# Fitting an Antibody Fv to a Bacterial DUF2283 Domain Surface

The target is a DUF2283 domain-containing protein from bacteria.

Target sequence: MRLHVAQEADALYLRLDDSKIVESEEVSPGIVLDFNADNQVVGVEFLHLSRRTPSVETEKLVFETVPSVAAR

Starting antibody Fv, VH then VL, each chain numbered sequentially as shown: VH: QVQLVQSGAEVKKPGSSVKVSCKASGGNLNDFVFSWVRQAPGQGLEWMGGIVYSDRTTNYAQKFQGRVTITADESSAYMELSSLRSEDTAVYYCATSYKYSNPGTFPYWGQGTLVTVSS VL: DIQMTQSPSTLSASVGDRVTITCRASQNVYTPLAWYQQKPGKAPNLLIYKASILFTGVPSRFSGSGSGTEFTLTISSLQPDDLATYYCQQDYDGITFGQGTKVEVK

Folding the sequences together gives this model.
């Protein structure tokens, strides 16, 4: 899984796996889903980051995990 | 802001080779694929090949396989075309794409390099 | 190679007109399709990618639609600045461009 911030394109991209993208759809304004041949989402693009109020802070990322109940 | 600056115009004789450079600045180069696209006078756009900057993997259009070589160093990509013919007279563009999201779509282009092949 | 065929080759329209350019692929290319604008003496500029997604900074009068083998670029209200040649480009299998559509403003 890769997170890529394209500052010059004002966009953020989350890629879930390396399978080939065959379909793409803007599912709501500024949110594009990428699909593989099996109709699984493999990427998510967030556009127009600077237009948000407040704008998205892309130089700081907090990664947190919550323990699974099933992991016992 | 990604900027691509190409080397200057060249005049070449048939049978020789040309090497065009494309210096990139801005962005993380490891995120890019560099491609070369040419345009003969009055004609359309023709993709020649590209290089994934991070691992130097190359891919060439079948038409140019065996004549084109694409390489890269720390700040630049290079395209060398050998056995030049008059039909190779064109403007040669370098263009970049984002490796992970859009490896074959080109948001950033160099200014173009005119290569003239004449006897 | 996947061949991309644009129509028309040239069109002439007035400021304010709705302009439609079509691009047809020789085989299914799904949605990996881009549109570019090129003005004389300049490098191409990306307008649309993934068939319908507007690239940042591109005026909203431009839109794209289609999938598979048939795609459309639309300019909702033609402006004088839109005098250019337009190219479609697929990247599903290799990379190939259409032959271009020259748009002239009356």
């Amino acid at each position: 899984m890769r997170l890529h911030v394209a500052q010059e394109a004002d966009a953020l991209y989350l890629r879930l796996d390396d399978s080939k993208i065959v379909e793409s759809e803007e599912v709501s304004p500024g949110i594009v889903l990428d699909f593989n041949a099996d109709n699984q989402v493999v990427g998510v693009e967030f556009l127009h980051l600077s237009r948000r109020t407040p704008s998205v802070e892309t130089e700081k990322l907090v990664f947190e995990t919550v323990p699974s109940v099933a992991a016992r | 802001q990604v900027q691509l600056v190409q080397s200057g115009a060249e005049v070449k004789k048939p049978g020789s080779s040309v090497k065009v450079s494309c210096k990139a600045s801005g962005g993380n180069l490891n995120d890019f694929v560099f491609s070369w696209v040419r345009q003969a006078p009055g004609q359309g756009l023709e993709w020649m090949g590209g290089i994934v900057y991070s691992d130097r993997t190359t891919n060439y259009a079948q038409k140019f396989q065996g004549r084109v070589t694409i390489t890269a160093d720390e700040s630049s990509a290079y395209m060398e075309l050998s056995s030049l013919r008059s039909e190779d007279t064109a403007v040669y563009y370098c263009a970049t794409s984002y490796k992970y999201s859009n490896p074959g779509t080109f948001p950033y282009w160099g200014q173009g390099t005119l290569v003239t092949v004449s006897s | 190679d996947i061949q991309m065929t644009q129509s028309p080759s040239t069109l002439s329209a007035s400021v304010g007109d709705r302009v439609t350019i079509t691009c047809r692929a020789s085989q299914n290319v799904y949605t990996p399709l881009a549109w570019y604008q090129q003005k004389p003496g300049k490098a191409p500029n990306l307008l649309i990618y993934k068939a319908s997604i507007l690239f940042t900074g591109v005026p909203s009068r431009f839109s794209g639609s289609g999938s598979g083998t048939e795609f459309t670029l639309t300019i909702s209200s033609l402006q004088p600045d839109d005098l250019a040649t337009y190219y479609c480009q697929q990247d599903y299998d290799g990379i190939t461009f259409g032959q271009g559509t020259k748009v002239e403003v009356k």

Every structure described here, and every gain, loss or tie in binding, is a computational estimate and not a laboratory measurement.

## Step 1: Y92E in VL

The first replacement, Y92E, was in CDR-L3 of VL. Predicted binding was reduced relative to the starting design, so that design remained the parent. In the parent, VL Tyr92 lay against target Lys20 and Val22, and its backbone hydrogen-bonded to Lys20. With Glu92 the residue could no longer be placed reliably at the interface. Glutamate's charge is opposite to that of Lys20, but it lacks an aromatic ring and is a poor partner for the nonpolar Val22, which probably cost more than the charge could return.

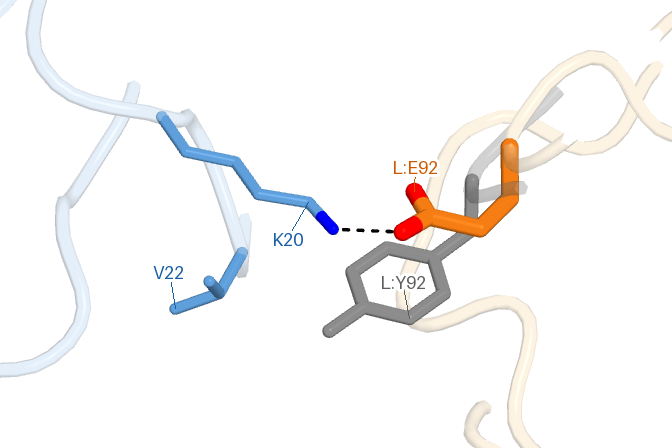
Close-up of Y92E in VL, with the old side chain in gray, the new one in orange, and target residues Lys20 and Val22 in blue. Each close-up shows one of several predicted models, with close polar atoms joined by dashes; the text goes by what most predictions agree on, which may be fewer bonds.

## Step 2: Y100K in VH

Next came Y100K, in CDR-H3 of VH. The variant was predicted to bind far more tightly or far more weakly depending on how the new charge was received, and the result was much weaker binding; the parent was kept. VH Tyr100 had been in contact with target Arg2 and hydrogen-bonded to it, while its backbone made a hydrogen bond to target Arg15. No dependable position was found for Lys100. A likely reason is charge: lysine placed a positive group near two target arginines, and gave up the aromatic ring as well.

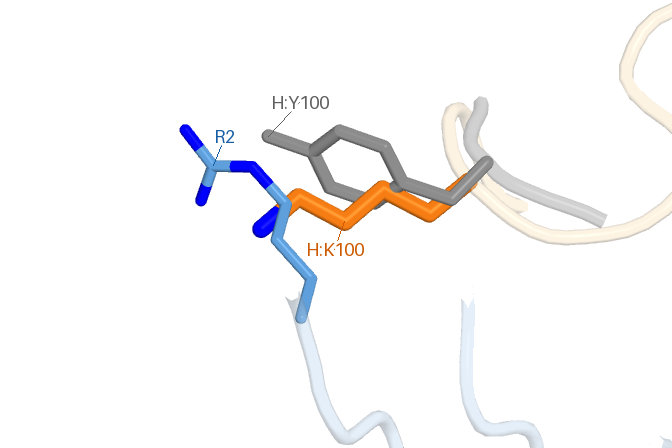
Close-up of Y100K in VH, with the variant laid onto the earlier design's pose and target residue Arg2 shown.

## Step 3: T31V in VL

T31V replaced a residue in CDR-L1 of VL. It was predicted to bind more weakly than the parent and was not carried forward. VL Thr31 shared a backbone-to-backbone hydrogen bond with target Val22, touched target Glu23, and used its side chain to hydrogen-bond to the backbone of target Ser24. The model gave no trustworthy placement for Val31. Valine is close to threonine in size but has no hydroxyl, so the loss of the side-chain hydrogen bond to Ser24 is the simplest explanation.

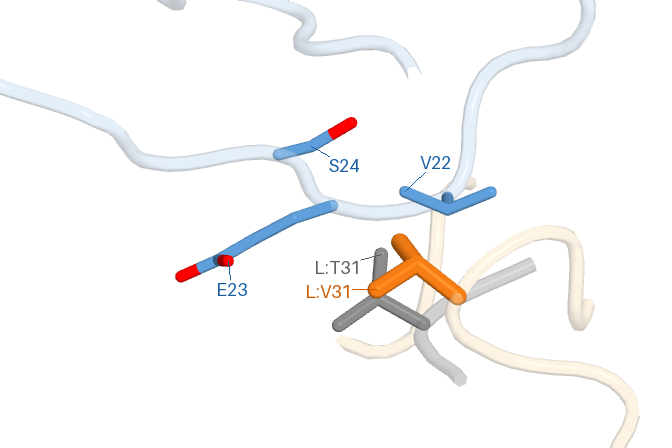
Close-up of T31V in VL, with target residues Val22, Glu23 and Ser24.

## Step 4: Y30F in VL

The replacement Y30F was also in CDR-L1, one position earlier in VL. Predicted binding was essentially unchanged, and the parent stayed in place. Both VL Tyr30 and Phe30 rested against target Val22 and Glu23. Elsewhere, VH Tyr100 picked up a contact with target His4, without a visible benefit overall. Since phenylalanine keeps the ring and drops only the hydroxyl, the hydroxyl of Tyr30 appeared to contribute little here.

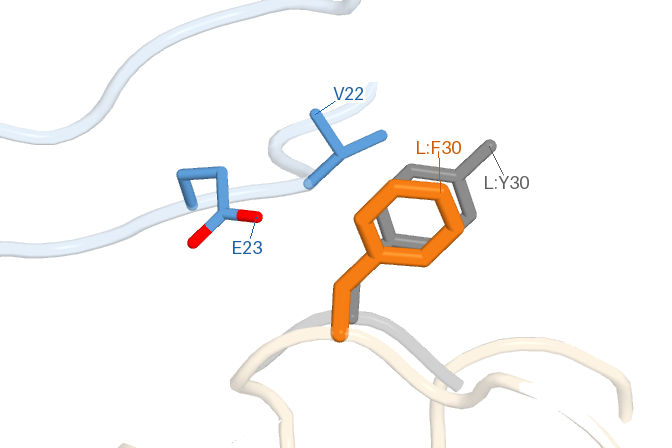
Close-up of Y30F in VL, with target residues Val22 and Glu23.

## Step 5: Y49L in VL

Y49L altered a framework residue of VL that reached the target. The outcome was reduced predicted binding, and the replacement was dropped. VL Tyr49 had both touched target Glu45 and formed a hydrogen bond with it. Leu49 had no well-defined place in the predicted interface. Leucine is nonpolar and cannot hydrogen-bond through its side chain, which made it a poor substitute beside an acidic residue.

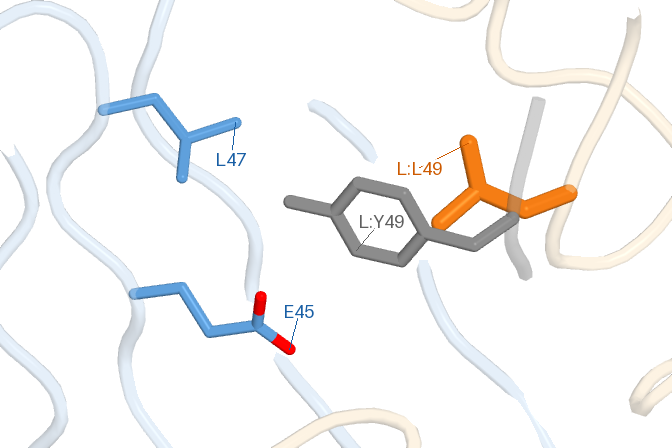
Close-up of Y49L in VL, with target residues Glu45 and Leu47.

## Step 6: P107F in VH

P107F was made near the end of CDR-H3 in VH. Predicted binding was improved, and the variant became the new parent. Neither Pro107 nor Phe107 held a lasting contact with the target. Several VL contacts actually disappeared: Tyr49 against target Glu45, the salt bridge from Lys50 to Glu45, and Thr56 against target Ala9. The contacts therefore do not explain the gain. An indirect effect on the shape of the loop is possible, but it was not shown.

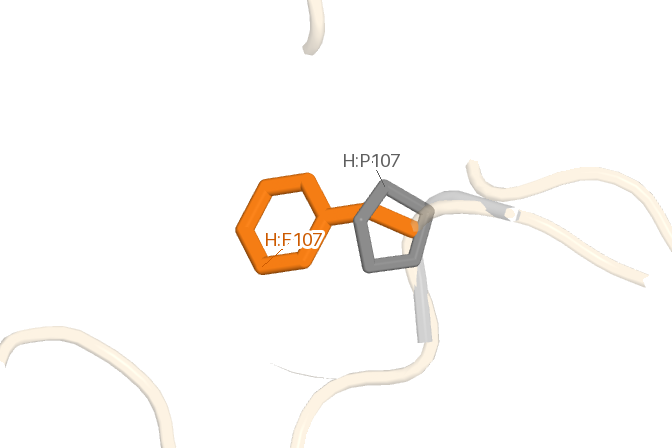
Close-up of P107F in VH, where no target residue is close enough to be drawn.

## Step 7: K99D in VH

In the same loop, CDR-H3 of VH, K99D exchanged a positive side chain for a negative one. The variant was predicted to bind more tightly, and it replaced the parent. Residue 99 had no steady contact with the target before or after. Its neighbor VH Tyr100, however, gave up its contact and hydrogen bond with target Arg2 and settled against target Tyr13, while VL Lys50 regained its salt bridge with target Glu45. These shifts accompanied the improvement, but they do not establish its cause.

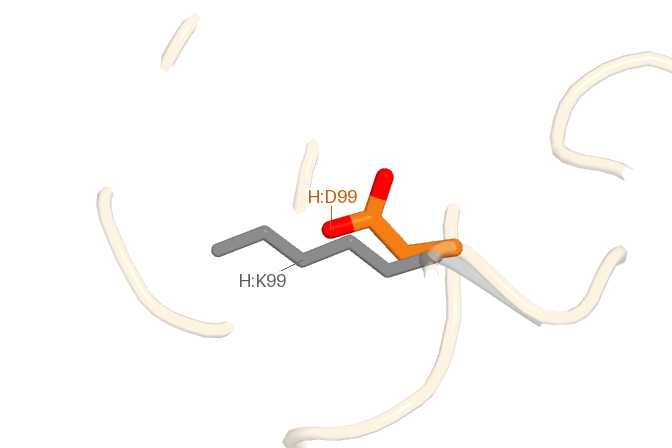
Close-up of K99D in VH, where no target residue is close enough to be drawn.

## Step 8: K50Q in VL

K50Q was placed in CDR-L2 of VL. Predicted binding was greatly reduced, and the parent was retained. VL Lys50 had sat against target Ser24 and formed salt bridges with target Asp34 and Glu45. Gln50 stayed against Ser24 and gained a hydrogen bond to it, but both salt bridges were gone, as was a contact between VL Ile53 and target Glu26. Glutamine is polar but uncharged, so it probably could not compensate two acidic residues as lysine had.

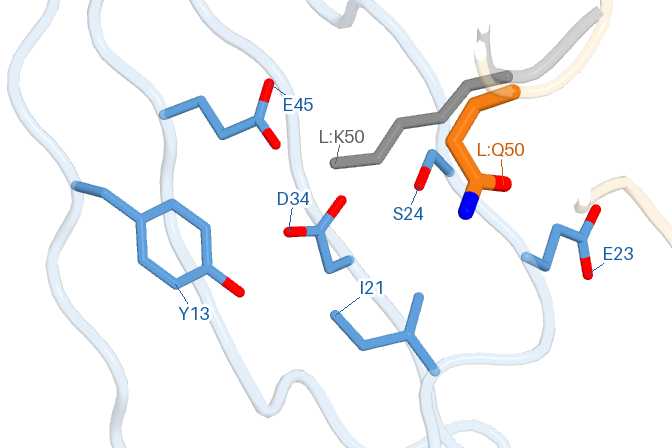
Close-up of K50Q in VL, with target residues that include Ser24, Asp34 and Glu45.

## Step 9: P32V and D91S in VL

Two VL replacements were made together: P32V in CDR-L1 and D91S in CDR-L3. The pair was predicted to bind more tightly, and both changes were carried into the new parent. Pro32 had made only marginal contact with target Ile21 and Val22, whereas Val32 rested firmly against Val22. Position 91 had no steady target contact in either form. A nonpolar valine suits a nonpolar partner, but the two changes were not tested apart, so the gain cannot be assigned to either one.

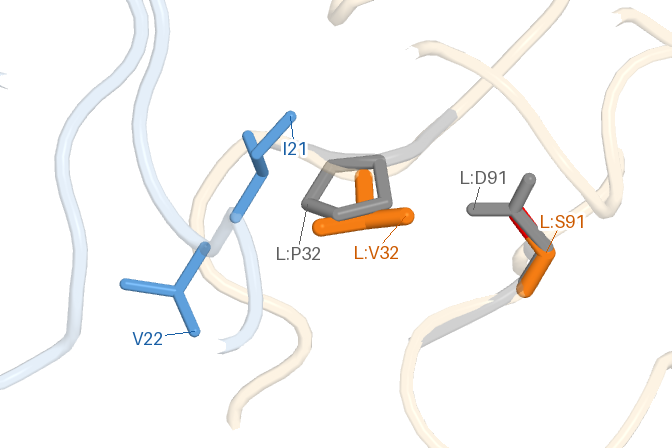
Close-up of P32V and D91S in VL, with target residues Ile21 and Val22.

## Step 10: Y100F in VH

Y100F returned to the CDR-H3 position of step 2. This time predicted binding was reduced, though less severely than with lysine, and the parent was unchanged. Both VH Tyr100 and Phe100 lay against target His4 and Tyr13, and both kept the backbone hydrogen bond to target Arg15. The one recorded loss was distant: VL Tyr49 no longer hydrogen-bonded to target Glu45. Only the hydroxyl had been removed, so it seemed to matter, yet the contacts at position 100 do not show how.

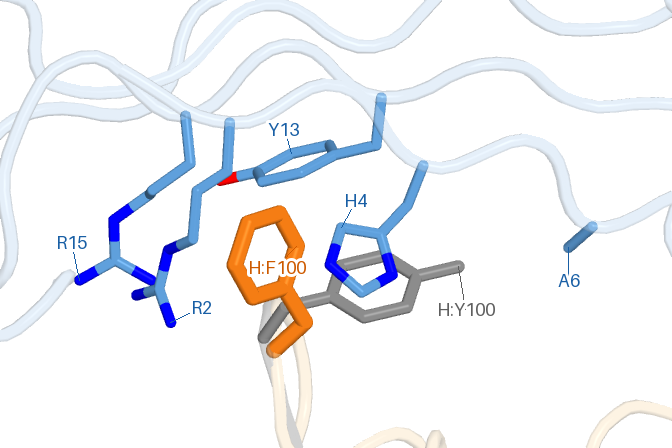
Close-up of Y100F in VH, with target residues that include His4, Tyr13 and Arg15.

## Step 11: Y30L in VL

Y30L revisited the CDR-L1 position of step 4. It was predicted to bind more weakly than the parent and was set aside. Leu30 still touched target Val22 and Glu23, as VL Tyr30 had. Around it, VL Thr31 lost its backbone-to-backbone hydrogen bond with Val22 and its side-chain hydrogen bond to the Val22 backbone, and VL Tyr92 moved off target Lys20; VL Thr56 gained a contact with target Ala9. Phenylalanine had been tolerated here, so the aromatic ring is the likely requirement.

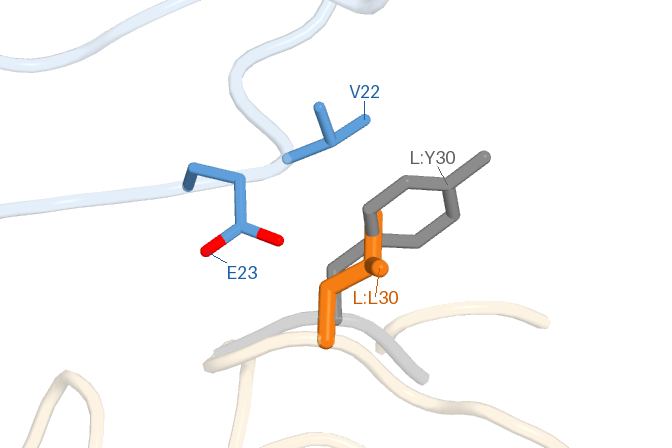
Close-up of Y30L in VL, with target residues Val22 and Glu23.

## Step 12: N102S in VH and T56L in VL

This step joined N102S, in CDR-H3 of VH, with T56L, in CDR-L2 of VL. Predicted binding was improved, and both replacements entered the new parent. VH position 102 had no steady target contact either way. VL Thr56 had only grazed target Ala9 and His48, while Leu56 lay against Ala9 and Asp10. The larger nonpolar side chain plausibly made better use of Ala9, but the pair was tested only as a pair, and N102S may have contributed.

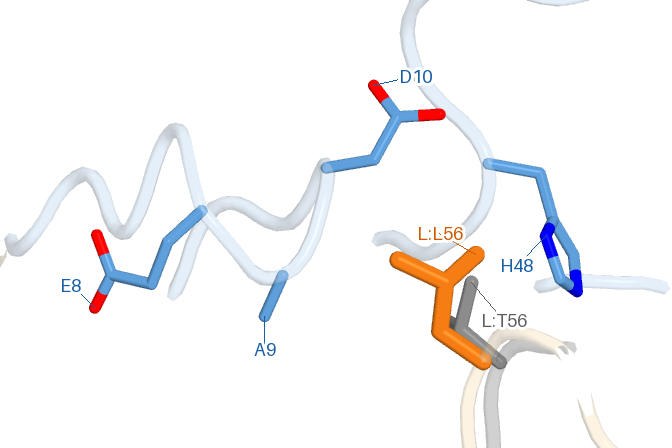
Close-up of T56L in VL, with target residues Glu8, Ala9, Asp10 and His48.

## Step 13: S101G in VH and I53L in VL

Here S101G, in CDR-H3 of VH, was combined with I53L, in CDR-L2 of VL. The pair was predicted to bind much more weakly, and neither change was kept. VH Ser101 had rested against target Tyr13; Gly101 made only faint contact there. VL Leu53 kept Ile53's contact with target Val32 and added one with target Glu26. VL Tyr49 also lost its hydrogen bond to target Glu45. Glycine has no side chain with which to hold Tyr13, a possible factor, but the two replacements cannot be separated.

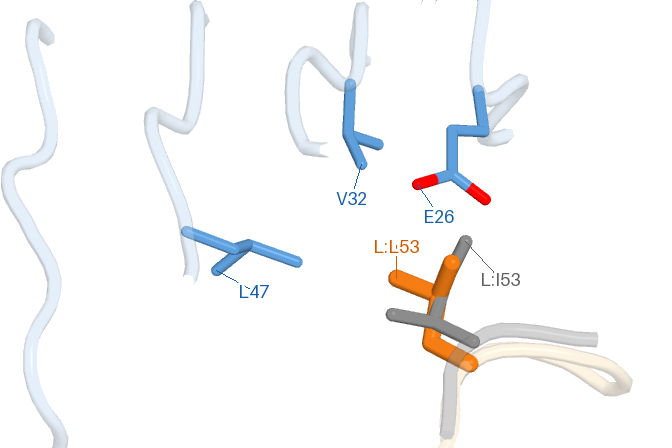
Close-up of I53L in VL, with target residues Glu26, Val32 and Leu47.

## Step 14: L56I in VL

L56I tested a second nonpolar residue in CDR-L2 of VL. Predicted binding was about the same, and the parent kept its leucine. Ile56 remained against target Ala9 but no longer touched target Asp10. The two side chains are similar in size and polarity, which fits the tie and suggests that the contact with Asp10 was worth little.

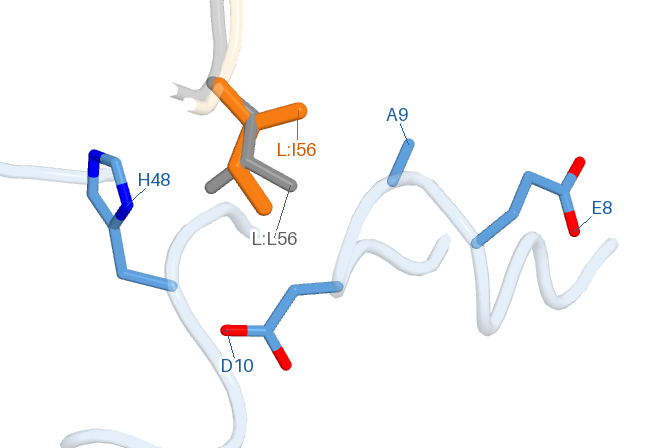
Close-up of L56I in VL, with target residues Glu8, Ala9, Asp10 and His48.

## Step 15: K50R in VL

K50R went back to the CDR-L2 position of step 8, this time preserving the positive charge. Predicted binding was nonetheless greatly reduced, and the parent stood. Arg50 showed the same contacts as VL Lys50: against target Ser24, with salt bridges to target Asp34 and Glu45. The contacts thus do not account for the drop. Arginine is the bulkier residue and may have fitted less well, but that remains an inference.

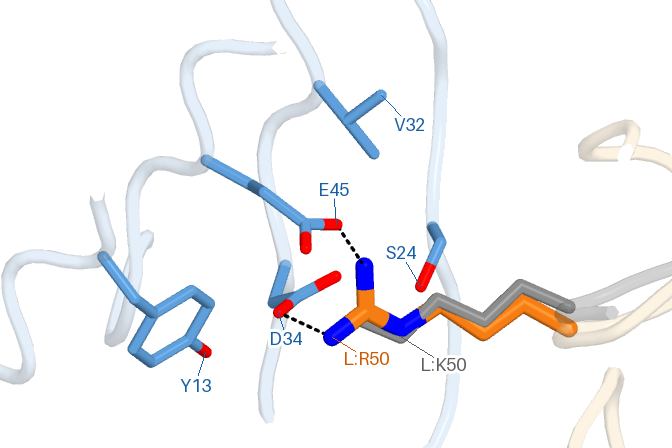
Close-up of K50R in VL, with target residues that include Ser24, Asp34 and Glu45.

## The final design

The best design was the parent established in step 12. It carried K99D, N102S and P107F in VH, and P32V, T56L and D91S in VL, and it was predicted to bind far more tightly than the starting antibody.

Final antibody Fv, VH then VL: VH: QVQLVQSGAEVKKPGSSVKVSCKASGGNLNDFVFSWVRQAPGQGLEWMGGIVYSDRTTNYAQKFQGRVTITADESSAYMELSSLRSEDTAVYYCATSYDYSSPGTFFYWGQGTLVTVSS VL: DIQMTQSPSTLSASVGDRVTITCRASQNVYTVLAWYQQKPGKAPNLLIYKASILFLGVPSRFSGSGSGTEFTLTISSLQPDDLATYYCQQSYDGITFGQGTKVEVK

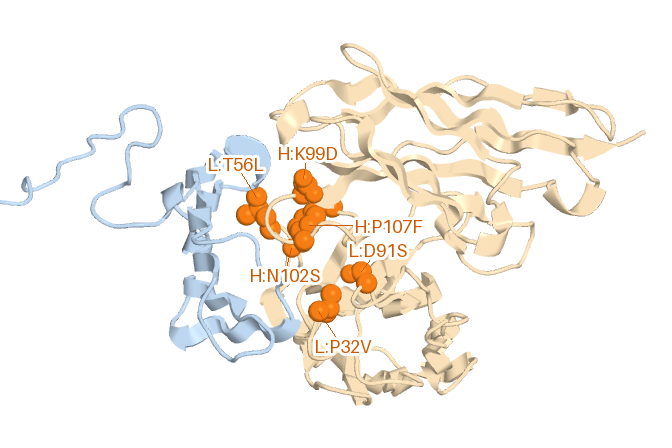
The whole final complex, with the target in pale blue, the binder in pale orange, and the side chains that differ from the start as orange spheres.

## What this target wants from a binder

The predictions favored a VL surface that matched the target's mix of nonpolar and acidic residues. Near target Val22 and Glu23, VL position 30 needed an aromatic side chain: tyrosine and phenylalanine were equivalent, and leucine was worse. Next to it, threonine at VL 31 was preferred to valine, consistent with a need for its hydroxyl. At VL 92, tyrosine was favored over glutamate beside Lys20 and Val22.

Facing target Asp34 and Glu45, VL position 50 called for lysine specifically. Losing the charge was very costly, and so was keeping it on arginine. Tyrosine at VL 49, which hydrogen-bonded to Glu45, was favored over leucine. At VL 56, beside Ala9, leucine and isoleucine served equally well; leucine's advantage over threonine is less certain because it arrived with N102S. Valine at VL 32 carries the same doubt, having arrived with D91S.

In VH, position 100 favored tyrosine. Phenylalanine weakened predicted binding, and lysine, near target arginines, weakened it far more. Serine at VH 101 and isoleucine at VL 53 are best kept together, since replacing both was very damaging and the blame was never divided. VH Asp31, hydrogen-bonded to target His4, and VH Tyr98, hydrogen-bonded to target Glu8, belonged to the final interface but were never varied.

Finally, P107F and K99D improved predicted binding without touching the target directly. CDR-H3 residues outside the contact surface therefore deserved attention too, even though the reason for their benefit stayed open.